Biochemist: The target is the anti-sigma factor antagonist from Clostridia.

Target sequence: MPVTIETNGSTMTARLSGELDHHHTQKLREEIDRSVQKERPARLALDFSGVEFMDSSGIGLVLGRYRMMQELNGKLVLRAMPPHIRRVMRVAGIGSLEIEEESCV

Starting nanobody sequence: EVQLQESGGGLVQAGGSLRLSCAASGSIFNAFLIGWYRQAPGKQREVVAVIIGEGTTNYVDSVKGRFTISRDNAKNTVYLQMNSLKPEDTAVYYCNVLWSGNLDRPEWGKGTLVTVSS

Computed backbone of the complex, before any changes:
Amino acid sequence: MPVTIETNGSTMTARLSGELDHHHTQKLREEIDRSVQKERPARLALDFSGVEFMDSSGIGLVLGRYRMMQELNGKLVLRAMPPHIRRVMRVAGIGSLEIEEESCV
Amino acid sequence: EVQLQESGGGLVQAGGSLRLSCAASGSIFNAFLIGWYRQAPGKQREVVAVIIGEGTTNYVDSVKGRFTISRDNAKNTVYLQMNSLKPEDTAVYYCNVLWSGNLDRPEWGKGTLVTVSS
């Protein structure tokens, strides 16, 4: 499934959906990274409102984009996480990183 | 490419203990996040326990105080000590590694079955 990417000012939003696992994350990463490299936003927001499931591939997606944005002196934003996704993020230690969290847009 | 192989699963009575091992075919020194996940029959895979970076450990609430994750870098092995086991802990347990140098390609083991009888 393609990711929906929108830019509004200096914020790029990537809207994720479905399952963030080994089979689904490769195309998402490639599209996000291409867009970030082209647009170089100050903020990359990952919107989880449509995400049904994630495993370590999804955790890797978040951490990889966190590292990428750190290298660009930008910020990663985690947006609209459903409760079950928020629990996975918490166990993975995402809350200890300098990542902004937003409930809904 | 590093391969992961879990062992130590089996049948155990409620209240018992098991220690799972996850042997890596190469160095785990550069692992950023090491974890155990489990999948019960008919359910989605869920995170159980992780080691992050310098050794911070986190657990899902249902196993806190009962399970302990650890690693031995010299042996390239990750452990999950499971105490006070409950029937609800019955699942296939999977080892997983996120590498510092490639967060986009986590490695999974093939799983080991743990069955906890009442």
């Amino acid at each position: 499934m393609p990711v929906t990417i929108e830019t509004n000012g200096s914020t790029m939003t990537a809207r994720l959906s479905g399952e963030l696992d080994h089979h689904h994350t490769q195309k998402l990463r490639e599209e996000i990274d291409r867009s970030v490299q082209k647009e170089r936003p100050a903020r990359l927001a990952l919107d989880f409102s449509g995400v049904e499931f994630m495993d370590s591939s999804g955790i890797g997606l978040v951490l990889g984009r966190y590292r990428m944005m750190q290298e660009l002196n930008g910020k990663l934003v985690l947006r609209a996480m459903p409760p079950h996704i928020r629990r996975v993020m918490r166990v993975a230690g995402i809350g200890s990183l300098e990542i902004e969290e937003e409930s809904c847009v | 490419e590093v391969q992961l192989q879990e062992s130590g699963g089996g049948l155990v009575q409620a209240g018992g203990s098991l220690r799972l091992s996850c042997a890596a075919s190469g160095s785990i020194f550069n692992a950023f996040l090491i974890g155990w996940y489990r999948q019960a029959p008919g359910k989605q895979r869920e995170v159980v326990a992780v080691i992050i970076g310098e050794g911070t450990t986190n657990y899902v609430d249902s196993v806190k105080g009962r399970f302990t994750i650890s690693r031995d870098n010299a042996k390239n092995t990750v452990y999950l000590q499971m105490n006070s086991l409950k029937p609800e802990d019955t699942a296939v347990y999977y080892c997983n590694v996120l590498w510092s140098g490639n967060l986009d390609r986590p490695e999974w083991g093939k799983g080991t079955l743990v069955t906890v009888s009442s």

The structures and binding effects here are predictions, so experiments might show something different.

Take Leu103Val in the binder's CDR3, numbering each chain sequentially. The leucine rests against the target's Leu63, Gly64 and Arg67. What is the effect on affinity?

Structural biologist: Predicted affinity decreases sharply, and the starting design remains the parent sequence. No reliable bound arrangement emerges, so there are no new contacts to read. The shorter, beta-branched valine may fit poorly against this target helix.

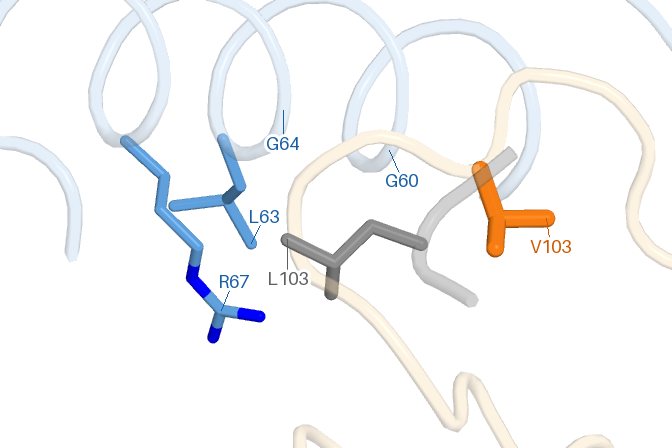
Leu103Val laid onto the parent's pose, with the old side chain gray, the new one orange, and target Gly60, Leu63, Gly64 and Arg67 blue. These views use one predicted model apiece and draw its polar contacts as dashes; the description keeps to bonds found in a majority of the models.

Biochemist: Val50 in CDR2 touches target Val91. What's the binding outcome of Val50Phe?

Structural biologist: A predicted improvement, and this variant becomes the parent sequence. The ring only grazes target Ser56 and Val91. However, binder Tyr37 gains hydrogen bonds to the side chain and backbone of Ser56, and binder Leu33 reaches target Ile59, while binder Leu103 leaves target Gly64. The benefit may be indirect, with the larger residue helping to position its neighbors.

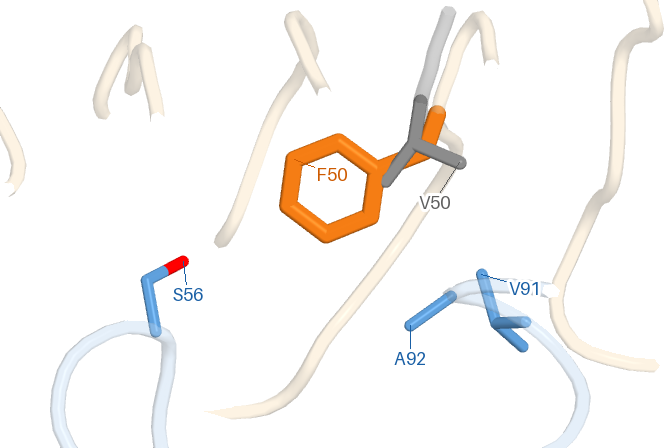
Val50Phe with target Ser56, Val91 and Ala92.

Biochemist: Leu98 in CDR3 now lies against target Ile59 and Gly60. Does Leu98Ile bind more tightly or more loosely than the parent sequence?

Structural biologist: Much more loosely, by prediction, so it is not kept. Isoleucine touches target Ser56 and Ile59 but leaves Gly60. Binder Leu33 also loses Ile59, and binder Leu103 regains target Gly64. Moving the branch nearer the backbone seems to disturb the packing in this parent.

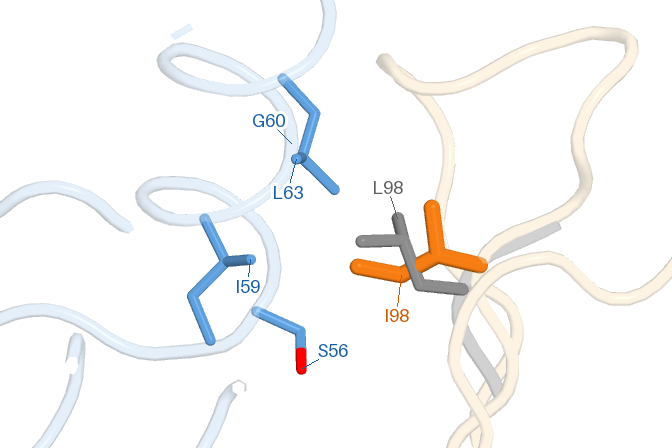
Leu98Ile with target Ser56, Ile59, Gly60 and Leu63.

Biochemist: Ser100 in CDR3 hydrogen-bonds through its backbone to target Arg67. Is Ser100Ala a gain or a loss?

Structural biologist: Seemingly neither; the prediction is a wash, and serine stays. Alanine makes the same backbone bond, which suggests that the hydroxyl contributes little.

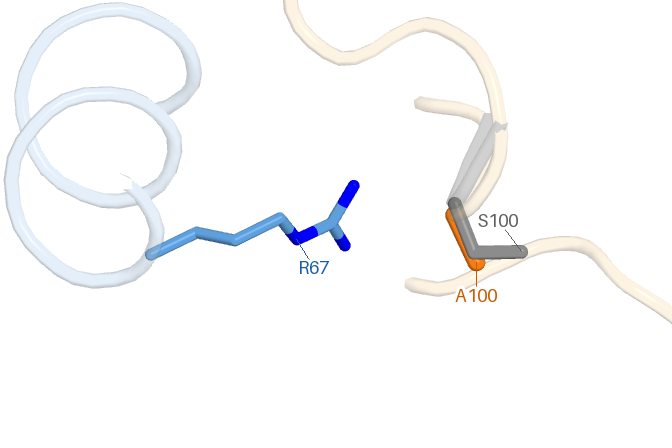
Ser100Ala with target Arg67.

Biochemist: Consider Phe50Tyr with Leu103Pro. Binder Phe50 grazes target Ser56 and Val91, while binder Leu103 contacts target Leu63 and Arg67. Does the pair raise, lower or preserve binding?

Structural biologist: It preserves predicted binding, and the parent sequence stands. The tyrosine settles against target Val91 and Ala92, while the proline keeps only Leu63. Binder Tyr37 loses its bond to the Ser56 side chain, binder Leu98 trades target Gly60 for Ser56, and binder Leu33 leaves target Ile59. Gains and losses may cancel, but the two substitutions cannot be judged separately.

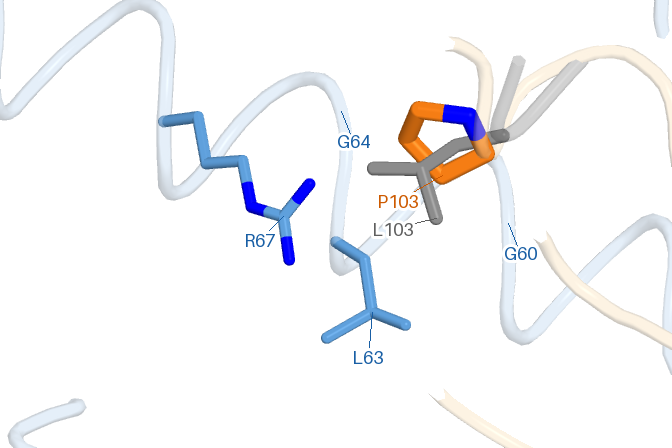
Leu103Pro with target Gly60, Leu63, Gly64 and Arg67.

Biochemist: Starting from those same residues and contacts, how does Phe50Thr with Leu103Asp affect affinity?

Structural biologist: Computed affinity decreases greatly, and neither is kept. The threonine bonds to the backbone of target Val91 and touches Ala92, but the aspartate only brushes target Arg29. Binder Tyr37 loses its bonds to target Ser56 and its contact with Asp55, although binder Ile52 and Arg105 reach target Gly93 and Ser57, respectively. A charge probably suits the patch around target Leu63 poorly, and removing the ring at 50 may also cost something.

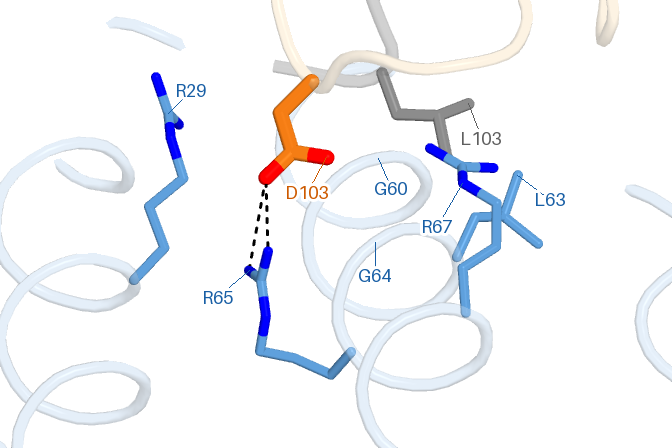
Leu103Asp with target Arg29, Gly60, Leu63, Gly64, Arg65 and Arg67.

Biochemist: Back to binder Ser100 and its backbone bond to target Arg67. What's the outcome of Ser100Gly?

Structural biologist: A large reduction in predicted binding, with no dependable placement on the target. Since alanine is tolerated, the missing hydroxyl is an unlikely cause. Glycine may make CDR3 too flexible to hold its binding shape.

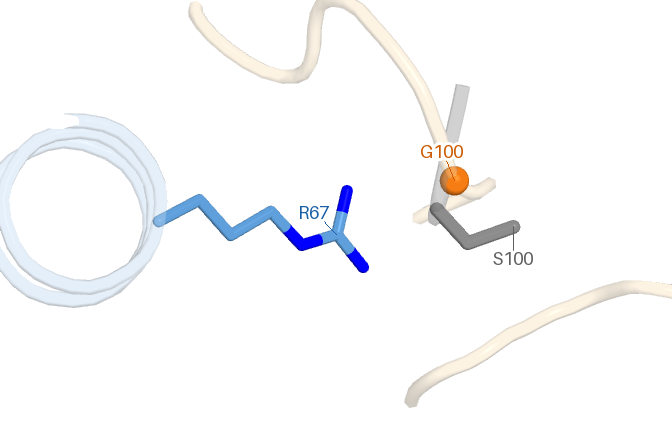
Ser100Gly laid onto the parent's pose, with target Arg67.

Biochemist: Asp104 in CDR3 lies against target Arg29 and forms salt bridges with it and Arg65. Does Asp104Tyr bind more tightly or more loosely?

Structural biologist: Far more loosely in the prediction, which yields no trustworthy complex. A bulky, neutral ring cannot replace a carboxylate's charge pairing with those arginines, and that is the likely cost.

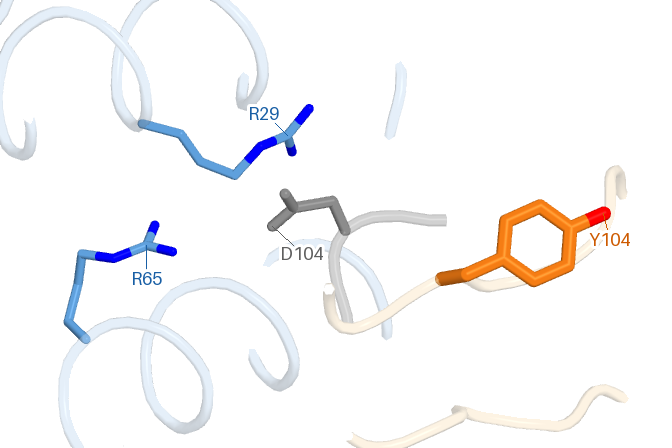
Asp104Tyr laid onto the parent's pose, with target Arg29 and Arg65.

Biochemist: Asn96, at the base of CDR3, hydrogen-bonds to target Ser56. Is Asn96Ile a gain or a loss?

Structural biologist: A heavy predicted loss, and the binder's position becomes uncertain. Isoleucine's side chain cannot hydrogen-bond, so it may both deprive the serine of a partner and crowd it.

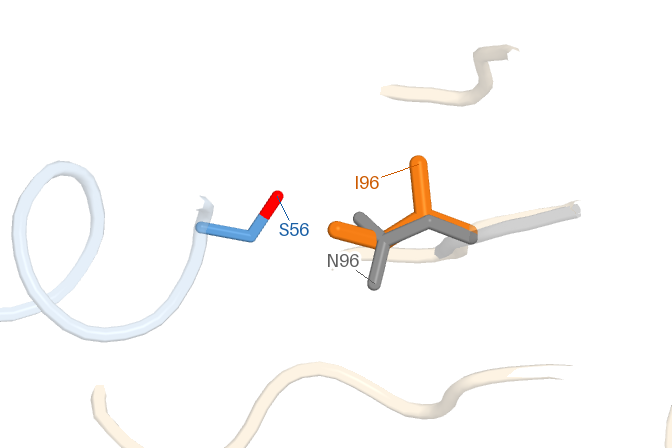
Asn96Ile laid onto the parent's pose, with target Ser56.

Biochemist: Consider Asp104Lys, replacing the binder's partner for target Arg29 and Arg65. Does it raise, lower or preserve binding?

Structural biologist: It lowers predicted binding severely, leaving no convincing bound structure. Reversing the charge probably turns attraction to the arginines into repulsion.

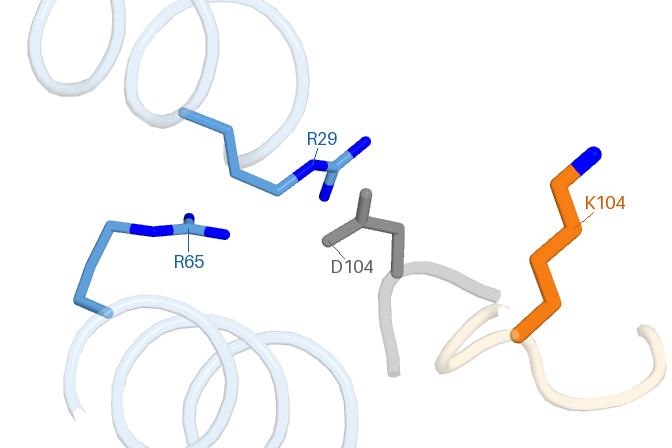
Asp104Lys laid onto the parent's pose, with target Arg29 and Arg65.

Biochemist: Evaluate Leu98Met, where the binder's leucine touches target Ile59 and Gly60.

Structural biologist: Modelled affinity decreases steeply, and the complex is too uncertain to assign contacts. Methionine is also hydrophobic, but longer and more flexible, so shape appears to matter here as well as greasiness.

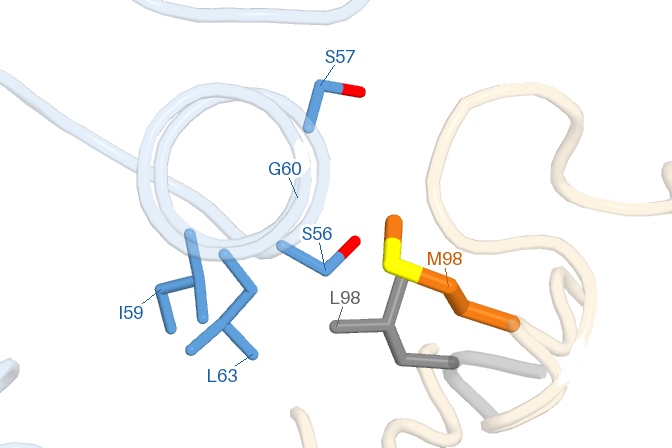
Leu98Met with target Ser56, Ser57, Ile59, Gly60 and Leu63.

Biochemist: Pro106 in CDR3 sits against target Ser56 and Ser57. What's the binding outcome of Pro106Glu?

Structural biologist: A large predicted reduction, without a well-defined binding mode. Glutamate removes proline's backbone restraint and may bring a negative charge near target Asp55. Either could contribute.

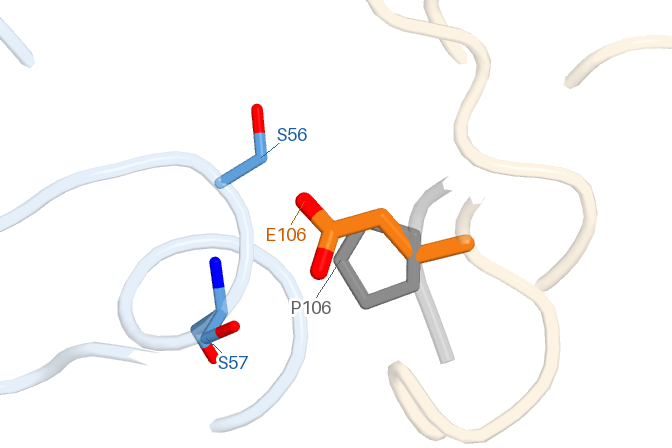
Pro106Glu laid onto the parent's pose, with target Ser56 and Ser57.

Biochemist: Phe32 in CDR1 touches target Leu63, and binder Leu103 touches target Leu63 and Arg67. With Phe32Tyr and Leu103Phe together, is binding tighter or looser?

Structural biologist: Tighter, by prediction, and both join Val50Phe in the parent sequence. The tyrosine keeps the Leu63 contact, while the new phenylalanine spans target Gly60, Leu63, Gly64 and Arg67. Binder Leu33 loses target Ile59, and binder Pro106 loses target Ser57. Glycines leave a flat, open patch on a helix, which an aromatic ring can cover well. That is a plausible explanation, though neither substitution is tested alone.

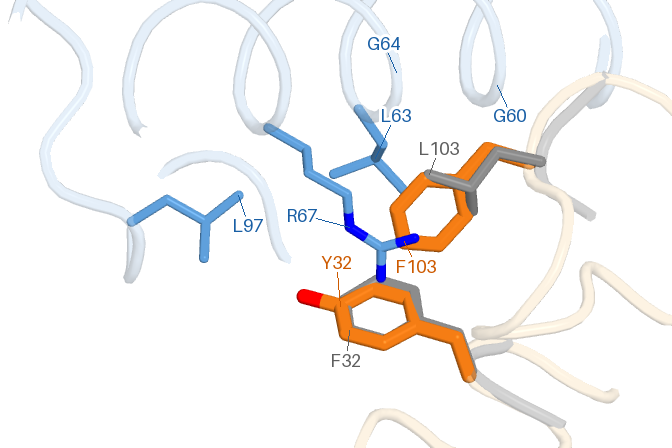
Phe32Tyr and Leu103Phe with target Gly60, Leu63, Gly64, Arg67 and Leu97.

Biochemist: Leu33 in CDR1 rests on target Ala92. Is Leu33Asp a gain or a loss?

Structural biologist: A major loss in predicted binding, with no credible docked arrangement. Aspartate would probably have to shed water beside a nonpolar surface that offers its charge nothing in return.

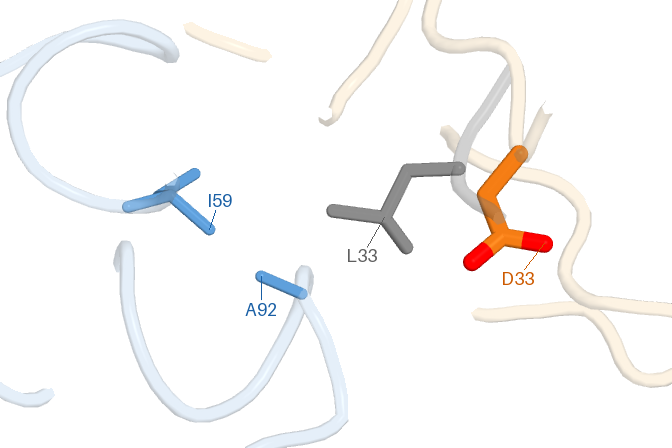
Leu33Asp laid onto the parent's pose, with target Ile59 and Ala92.

Biochemist: Consider Ser100Ala in this newer parent, where the serine's backbone still bonds to target Arg67. What does it do to binding?

Structural biologist: It preserves predicted binding, and serine again stays. The backbone bond persists, so either small side chain seems able to support the loop.

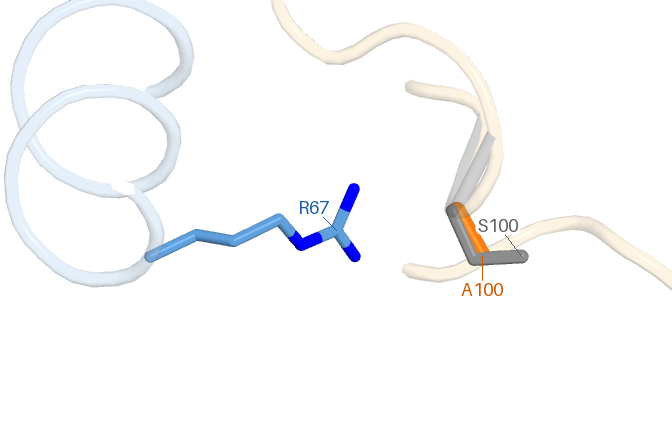
Ser100Ala with target Arg67.

Biochemist: Binder Asp104 still pairs with target Arg29 and Arg65. Evaluate the effect of Asp104Thr.

Structural biologist: Predicted affinity decreases drastically, and the binder has no clear placement. Even a small polar residue fails to stand in for aspartate. Together with tyrosine and lysine, this points to the negative charge as the important feature.

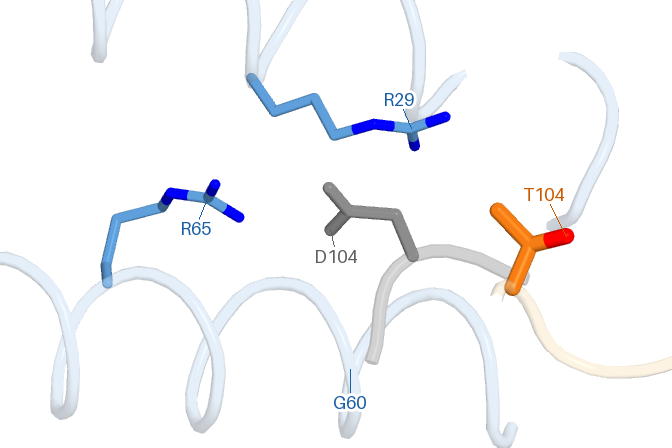
Asp104Thr laid onto the parent's pose, with target Arg29, Gly60 and Arg65.

Biochemist: What's the outcome of Leu33Ser, at the binder leucine that contacts target Ala92?

Structural biologist: A reduction in predicted binding, though milder than with aspartate, so leucine stays. Serine makes no consistent contact with the target. It probably gives up the hydrophobic packing without the added penalty of a charge.

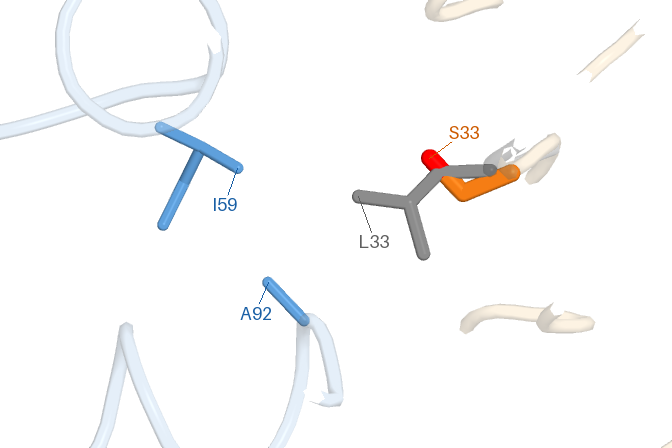
Leu33Ser with target Ile59 and Ala92.

Biochemist: Binder Leu98 still lies against target Ile59 and Gly60. Does Leu98Ile bind more tightly or more loosely than the current parent sequence?

Structural biologist: More tightly, by prediction, and it is kept. Isoleucine touches target Ser56 and Ile59, just as it does in the earlier variant that fares so badly, so its own contacts don't explain the reversal. What differs is the presence of binder Tyr32 and Phe103. Perhaps the ring at 103, by covering target Gly60, lets isoleucine sit favorably toward Ser56. Evidently a substitution's predicted effect can depend on its neighbors.

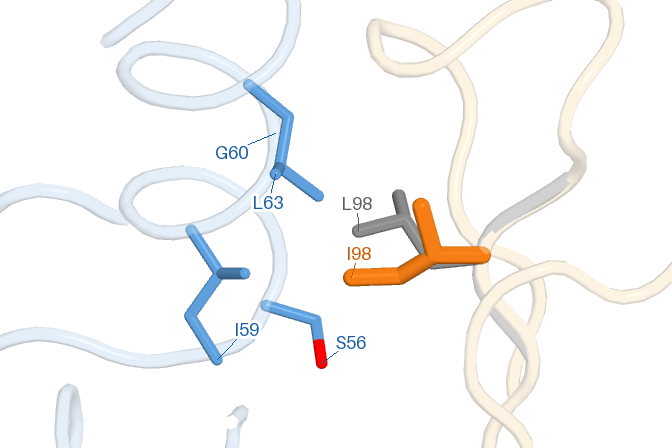
Leu98Ile with target Ser56, Ile59, Gly60 and Leu63.

Biochemist: Which design is best overall?

Structural biologist: The one carrying Phe32Tyr, Val50Phe, Leu98Ile and Leu103Phe. It is predicted to bind far better than the starting design, with a confidently modelled interface.

Final sequence: EVQLQESGGGLVQAGGSLRLSCAASGSIFNAYLIGWYRQAPGKQREVVAFIIGEGTTNYVDSVKGRFTISRDNAKNTVYLQMNSLKPEDTAVYYCNVIWSGNFDRPEWGKGTLVTVSS

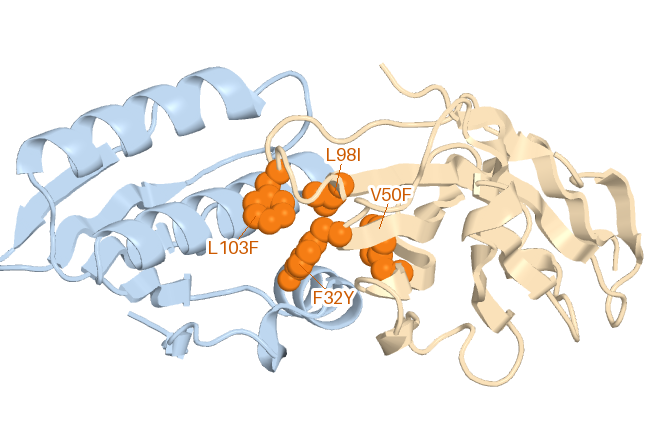
The whole final complex, with the target pale blue, the binder pale orange, and side chains that differ from the start as orange spheres.

Biochemist: What does this target want from a binder?

Structural biologist: The predictions favor well-fitted hydrophobic cover along the target helix from Ser56 to Arg67. Binder Phe103 lies over its glycines, with Tyr32 beside target Leu63. Binder position 98 favors a branched hydrophobic residue, with isoleucine preferred only once Tyr32 and Phe103 are present. At the neighboring target patch of Val91 and Ala92, they favor leucine at binder position 33 and an aromatic ring at 50.

Polar anchors appear just as important. Binder Asp104 pairs with target Arg29 and Arg65, and binder Asn96 and Tyr37 hydrogen-bond to target Ser56. Serine or alanine at binder position 100 and proline at 106 probably hold CDR3 in shape. Binder Gln44, Arg45 and Trp108 add contacts around target Phe53 and Asp55, as do binder Val47 and Asn58 around target Val91, though these positions and Tyr37 are untested.

The predictions argue against removing the binder's negative charge at 104, placing polar residues at 33, or using isoleucine at 96, methionine at 98, glycine at 100, valine at 103 or glutamate at 106.